# Mutating a nanobody against a bacterial nucleotidyltransferase domain protein

The target was a bacterial nucleotidyltransferase domain-containing protein, and the binder was a 119-residue nanobody.

Target sequence: MRPYIEAYRRRIRGARVSRRQRAELARELALGCAQKLADEFGATRVYLCGSLAEGRFRLTSDIDLAVEGLAPEKFFKASAAIARFARDFDVDLIPFETYKYQAEILEKGQILYECNREQSVAPAQCCPKKRAGEVE

Starting nanobody: QVQLVESGGGLVQPGGSLRLSCAASGFTIDYTIMYWVRQAPGKGPEWLSHMFSYNGYEKYTDSVKGRFTISRDNAKNTLYLQMNSLKPDDTAVYYCVAQRASYGLETYWGQGTQVTVSS

This is the structural model for those sequences.
């Protein structure tokens, strides 16, 4: 019980830190998670979705990410890695290809990472053909 | 108006050192992922390093690990790249890049600074 009360009180103190500042931090961490998914796990596209993408982020809100191109066998390892990276926030990772409500993500979400030659200003390590031992 | 201005480039002999600076204006580098990218003549851009503001996480491409160090000074709104043990292969235009997700994915590039490593 005491740990739950302390966690709750930290969330209330986070409200006294500007809600805007916490949302900005969450967006930076979401970008970092997207890059980790691409660099370490081979993801080809990552979306920000949920309340952060829709501009209604609350102090208790999760960071919601949908991921494309993540091999199913890598999912738990990838989820654990981004959870450790963004430990002050709860991060939900959704496999986009099997998600029932893809259309809502495409409508209301925000692309954080995309393996795309025309957007070469983003980090270029995303394309699978460059990785050792990978085909195509 | 968002602007990134690199400085500190120049001509240096192999084995030498340079420190690049990138002054940001029109935004604060807080909550922003900052990058160094270089482009040698006739080659595509090469991502060298990036740094998060949140936890100070730094990452380097293998070819510069141990020789280059990224850092930032939020009070001066400035990003740095310390480059040691320079080689002729490091000759390139060096760009500062900033990335944030505010009203969509925003990516800003500086104009670049030339680094030339030769005898």
């Amino acid at each position: 019980m005491r740990p739950y009360i302390e966690a709750y009180r930290r969330r209330i103190r986070g409200a006294r830190v500007s809600r805007r500042q916490r949302a900005e931090l969450a967006r930076e961490l979401a970008l970092g998670c997207a890059q980790k998914l691409a660099d370490e796990f081979g993801a080809t596209r990552v979306y920000l979705c949920g309340s952060l993408a829709e501009g209604r982020f609350r102090l208790t809100s999760d960071i919601d990410l949908a991921v494309e191109g993540l091999a199913p066998e890598k999912f738990f390892k990838a989820s654990a890695a981004i959870a450790r990276f963004a430990r002050d926030f709860d991060v939900d990772l959704i496999p986009f290809e099997t998600y029932k409500y893809q259309a809502e993500i495409l409508e209301k979400g925000q692309i954080l990472y995309e393996c795309n030659r025309e957007q070469s200003v983003a980090p270029a390590q995303c394309c699978p053909k460059k990785r050792a031992g990978e085909v195509e | 108006q968002v602007q990134l201005v690199e400085s500190g480039g120049g001509l240096v002999q192999p084995g030498g050192s340079l420190r690049l600076s990138c002054a940001a204006s029109g935004f604060t580098i807080d909550y922003t992922i900052m990058y160094w990218v270089r482009q040698a003549p006739g080659k595509g851009p090469e991502w060298l390093s990036h740094m998060f503001s949140y936890n100070g996480y730094e990452k380097y491409t293998d070819s510069v690990k141990g020789r280059f160090t990224i850092s930032r000074d939020n009070a001066k709104n400035t990003l740095y790249l310390q480059m040691n043990s320079l080689k002729p292969d490091d000759t390139a235009v060096y760009y500062c890049v900033a990335q944030r997700a505010s009203y969509g994915l925003e990516t800003y590039w500086g104009q670049g600074t030339q680094v030339t490593v030769s005898s």

The site centred on a target helix bearing hydrophobic L25, L29 and L31 among polar E28, Q35 and D39, with F85 and D88 on a nearby loop and L112 on a strand. All three binder loops, CDR1 to CDR3, reached this surface. Numbering is sequential along each chain, not by an antibody scheme.

All structures and binding changes here were computational predictions rather than observations. Each candidate was compared with its parent, the best design up to that point.

## 1. T32->S

In silico, T32->S left affinity about unchanged, and the parent was retained. Threonine and serine both only grazed target E28, so the methyl group at this CDR1 position seemed to matter little.

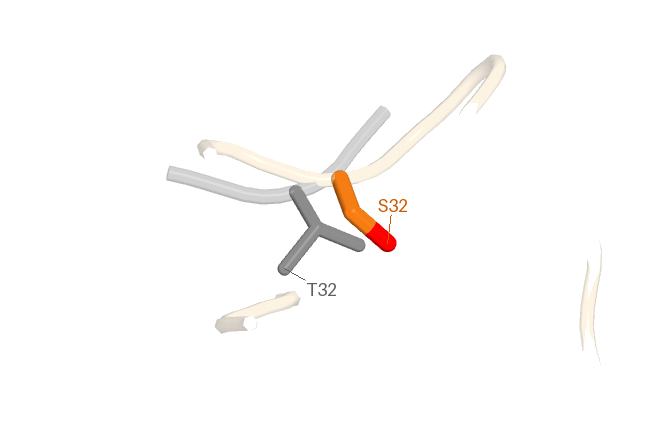
T32->S, with the old side chain gray and the new one orange; target residues, blue in other close-ups, were too distant to draw. Throughout, dashed lines are the polar contacts of just the one model drawn; a bond that most other predictions lack is treated as absent in the text.

## 2. Q99->R

The Q99->R variant was predicted to bind far more tightly, and it became the parent. In CDR3, glutamine had hydrogen-bonded to target Q35. Arginine instead lay against target L31 and V121 and bonded to the backbone of L112, plausibly because its long stem could cover hydrophobic surface while its tip reached a carbonyl. The nanobody also repositioned, bringing its H50 onto target Q35 and D39.

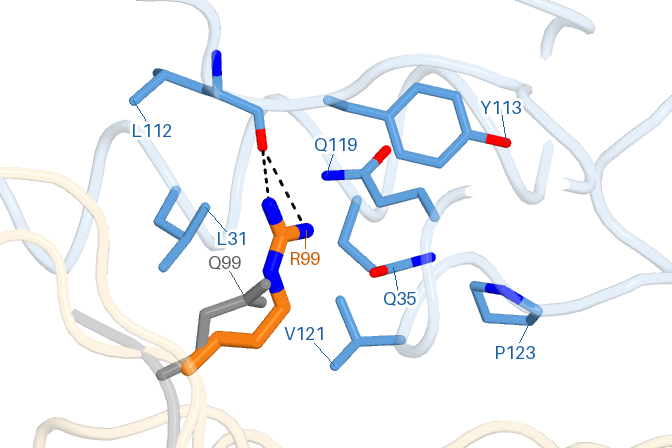
Q99->R with target L31, Q35, L112 and V121 among the surrounding residues.

## 3. A101->P

The binder with A101->P was a far weaker predicted hit than the parent. This CDR3 alanine had rested on target R27 and L31 and made a backbone hydrogen bond to E28. Proline lacks an amide hydrogen and restricts the backbone, either of which could have hurt, but the candidate gave no reliable binding arrangement to inspect.

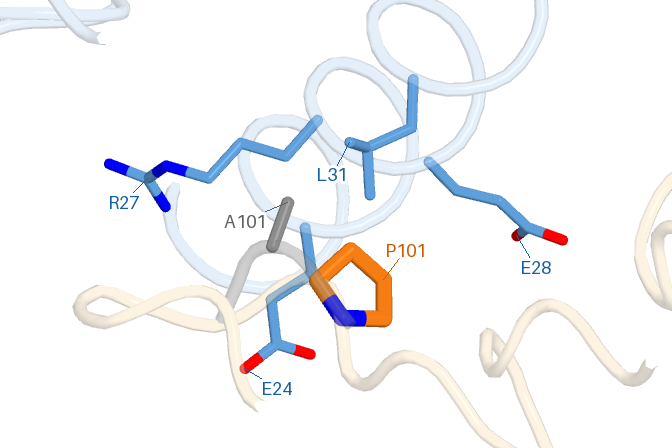
A101->P near target E24, R27, E28 and L31.

## 4. Y57->F

With Y57->F, computed binding went down. The CDR2 tyrosine had touched target K36 and F85 and hydrogen-bonded to D39, whereas phenylalanine kept only F85. The binder moved, and its H50 lost target Q35 and D39, suggesting that the hydroxyl helped hold this region in place.

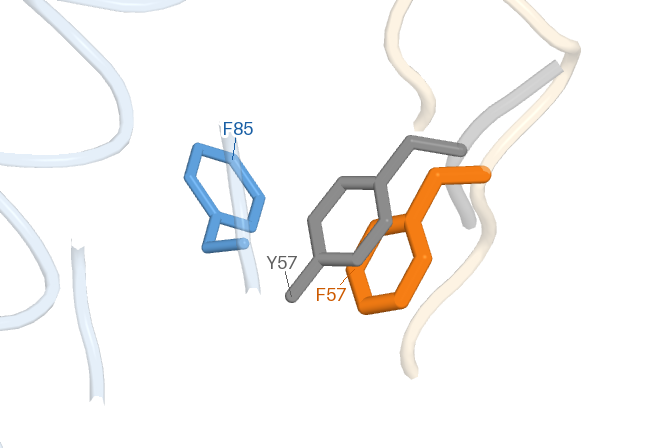
Y57->F beside target F85, with the old binder overlaid on the new pose.

## 5. Y57->A

The Y57->A variant bound far worse, by prediction. Alanine kept none of tyrosine's contacts, and the binder's N55 came away from target F85 as the complex rearranged. Set against the milder loss with phenylalanine, this implied that the ring contributed as well as the hydroxyl.

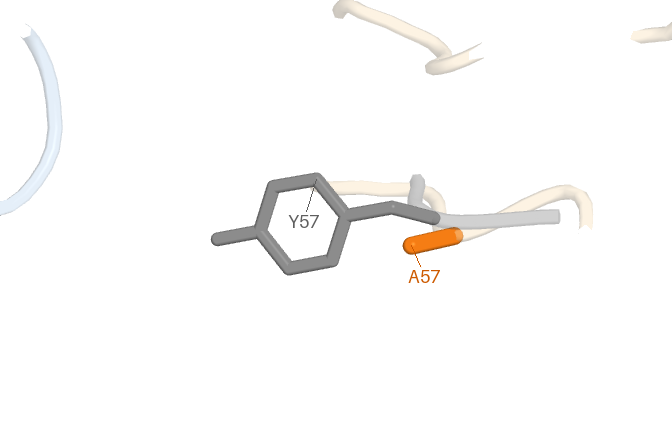
Y57->A, with the old binder overlaid on the new pose and no target residue near enough to draw.

## 6. F52->V

In silico, F52->V lowered affinity sharply. The CDR2 phenylalanine had sat against target L29, G32 and F85; valine no longer reached L29, and binder Y54 lost target L25. Glycine leaves a hollow on a helix, and valine was probably too short to fill the space around it.

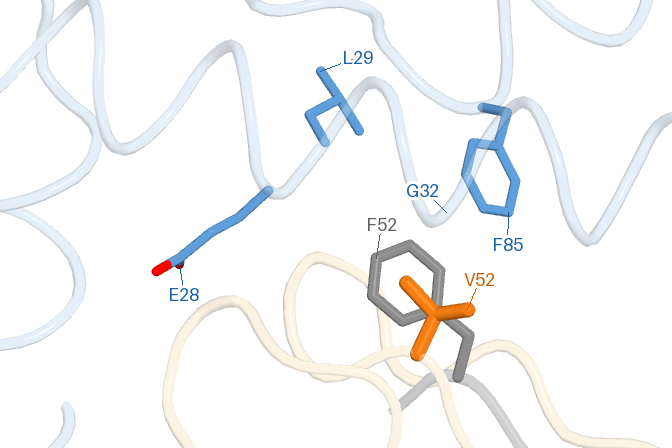
F52->V with target E28, L29, G32 and F85.

## 7. L105->Y

The L105->Y variant was predicted to bind far less tightly than the parent. This CDR3 leucine had bridged target L31 and L112. A larger ring with a polar tip may have suited that hydrophobic patch poorly, although the modelled placement was too uncertain to tell.

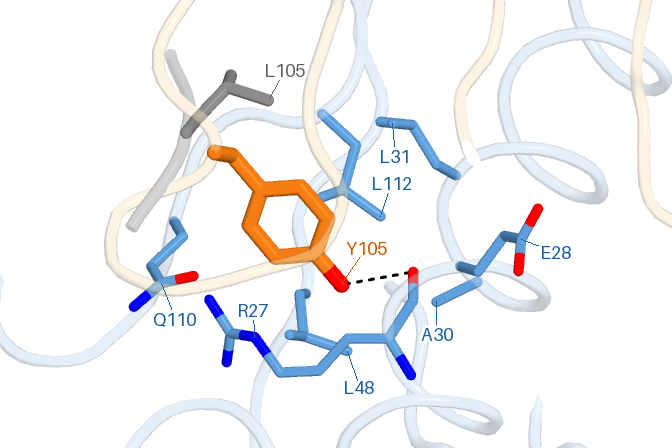
L105->Y amid target residues including R27, L31, Q110 and L112.

## 8. K59->P

The binder with K59->P was a much weaker computed hit. Lysine, in CDR2, had leaned on target D39, while proline made no lasting contact. The nanobody shifted, and its R100 lost a salt bridge to target E28. Both the missing positive charge and backbone distortion were plausible causes.

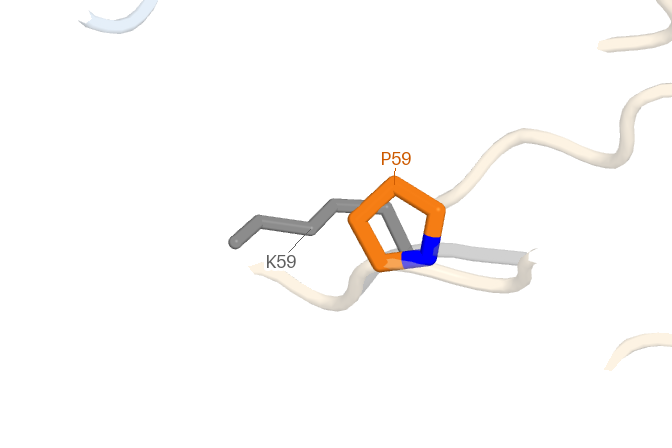
K59->P, with the old binder overlaid on the new pose and no target residue within drawing range.

## 9. F52->Y

With F52->Y, predicted binding fell. The ring still met target L29 and F85, but exchanged G32 for E28 as the binder resettled. The added hydroxyl may have kept it from lying close to the helix, though this cost less than shrinking to valine.

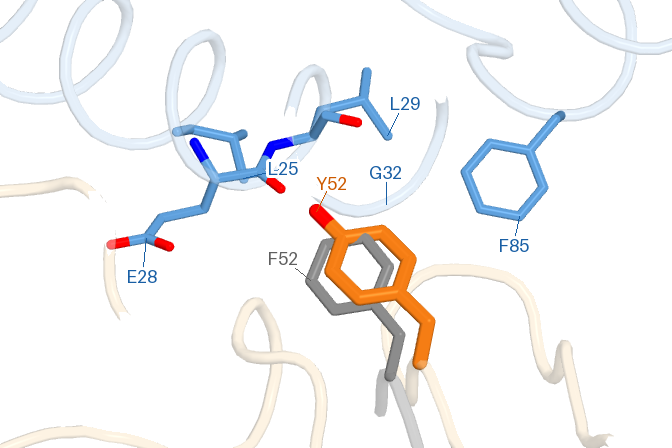
F52->Y with target L25, E28, L29, G32 and F85.

## 10. Y35->S

The Y35->S variant was expected to bind worse. The binder's CDR1 tyrosine had hydrogen-bonded to target Q35, which serine seemed too short to reach. In the altered pose, binder R99 picked up a bond to Q35, but binder H50 lost its bond to target D39.

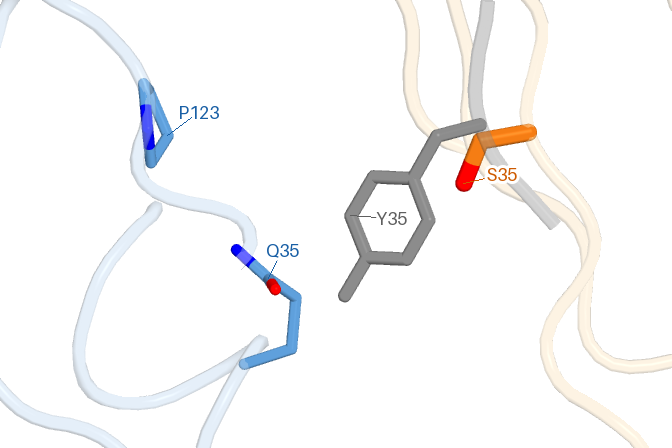
Y35->S near target Q35 and P123.

## 11. L105->F

In silico, L105->F greatly reduced affinity. Phenylalanine kept leucine's contacts with target L31 and L112 and added R27, L48 and Q110. However, the nanobody moved and its H50 left target Q35 and D39. Together with the tyrosine result, this suggested that a ring here could be accommodated only at a cost elsewhere.

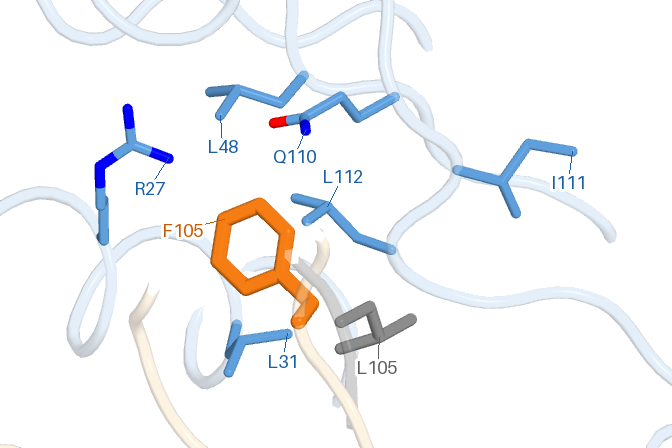
L105->F with target R27, L31, L48, Q110, I111 and L112.

## 12. T107->K

The T107->K variant was modelled as binding less tightly than the parent. The CDR3 threonine had only brushed target V121, and lysine found no stable partner. The pose changed and binder framework residue W47 lost target P123, but these contacts did not clearly explain the decline.

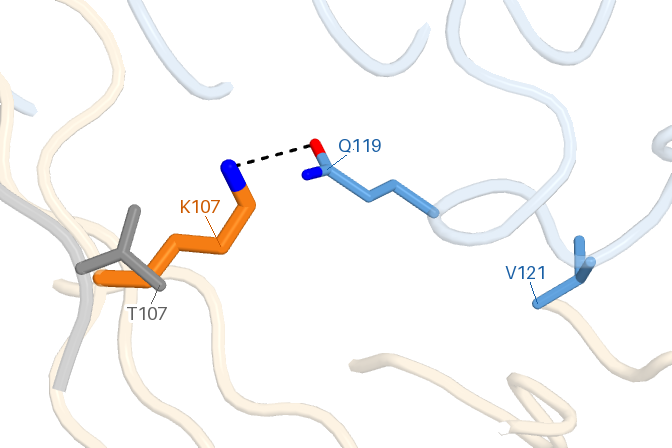
T107->K near target Q119 and V121.

## 13. Y103->R

The binder with Y103->R was a far weaker predicted hit. The CDR3 tyrosine had no persistent target contact, and arginine merely skimmed target Q110, so direct contacts offered no explanation. The binder reoriented and its H50 lost target Q35 and D39; perhaps tyrosine had supported the loop's shape.

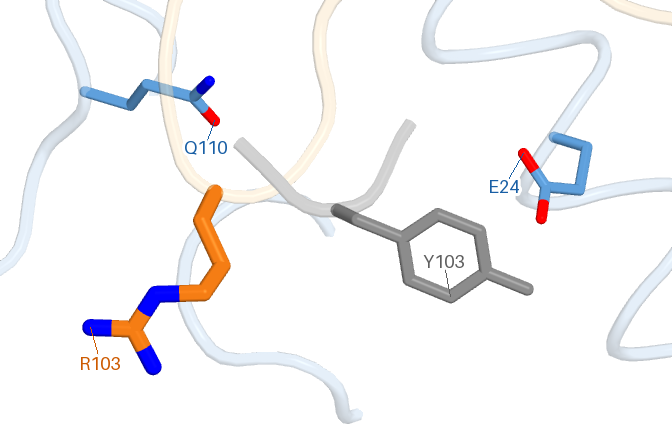
Y103->R near target E24 and Q110.

## 14. I33->L

With I33->L, computed binding went up, and this candidate, still carrying R99, became the parent. In CDR1, isoleucine had contacted target L31 and G32, whereas leucine lay against Q35. Binder F52 also gained target E28, and binder K59 formed a salt bridge with target E40. Moving the side-chain branch outward may have let neighbouring CDR2 sit more snugly.

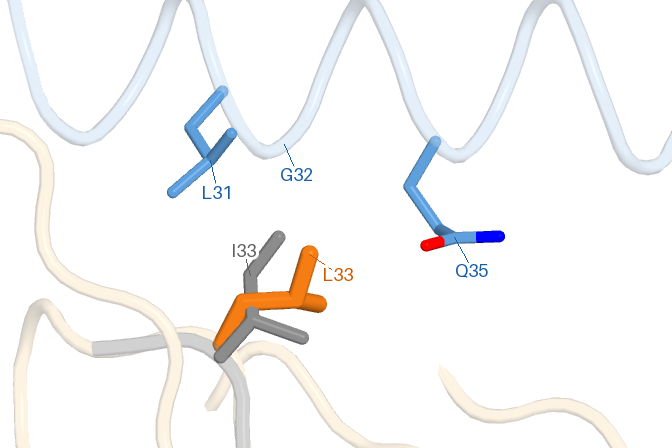
I33->L with target L31, G32 and Q35.

## 15. S102->I

The S102->I variant was predicted to bind about equally well, and it was not carried forward. The CDR3 serine had hydrogen-bonded to target E28, while isoleucine rested against E24 and E28. Packing along the glutamate stems apparently offset the lost bond.

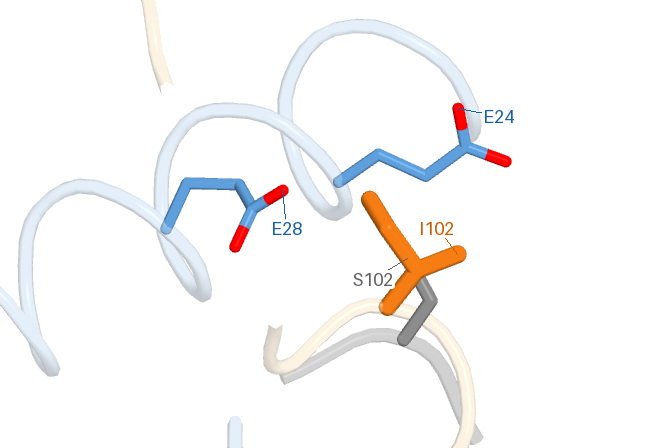
S102->I beside target E24 and E28.

## 16. Y57->N

In silico, Y57->N lowered affinity steeply. Tyrosine's packing and its bond to target D39 gave way to glancing contacts with K36, E40 and F85. The binder shifted, and its N55 lost a hydrogen bond to the target F85 backbone. A short polar group seemed unable to replace the ring's reach and surface.

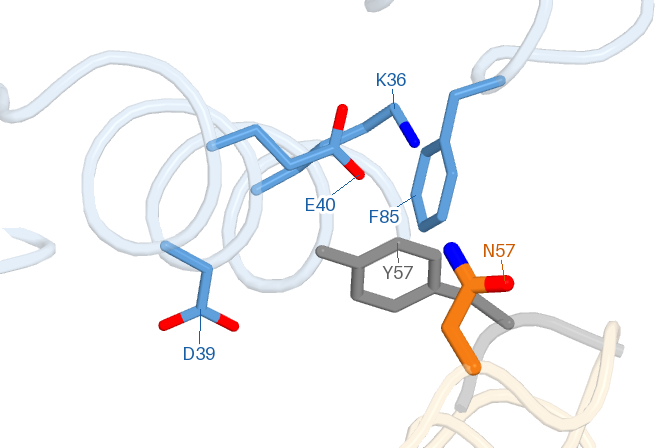
Y57->N with target K36, D39, E40 and F85.

## The best design and what this target wanted

The best design carried I33->L + Q99->R and was predicted to bind far better than the starting nanobody, with moderate confidence in its modelled interface.

Final nanobody: QVQLVESGGGLVQPGGSLRLSCAASGFTIDYTLMYWVRQAPGKGPEWLSHMFSYNGYEKYTDSVKGRFTISRDNAKNTLYLQMNSLKPDDTAVYYCVARRASYGLETYWGQGTQVTVSS

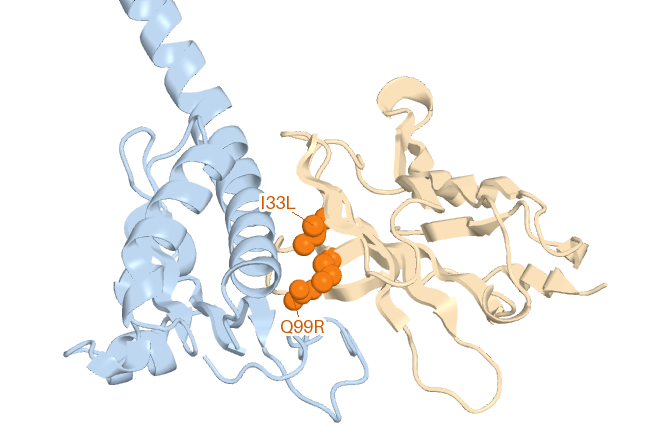
The whole final complex, with the target pale blue, the binder pale orange and the I33->L + Q99->R side chains as orange spheres.

The predictions favored a long hydrogen-bond donor, arginine, at binder position 99, crossing target L31 to the L112 backbone, and leucine at binder position 33 against target Q35. They also favored keeping the binder's F52 on target L29 and F85, and its aliphatic L105 on target L31 and L112. Tyrosine suited binder positions 35 and 57, combining packing with hydrogen bonds to target Q35 and D39, respectively. Binder H50 was never mutated, but every candidate that lost its bond to target D39 had weaker predicted binding.

On the binder, the predictions argued against proline at 59 or 101, aromatic rings at 105, valine or tyrosine at 52, smaller side chains at 35 or 57, and the positive residues tried at 103 and 107. Serine at 32 and isoleucine at 102 were tolerated without benefit. Overall, they favored closely fitted hydrophobic side chains, flanked by polar groups long enough to reach their partners.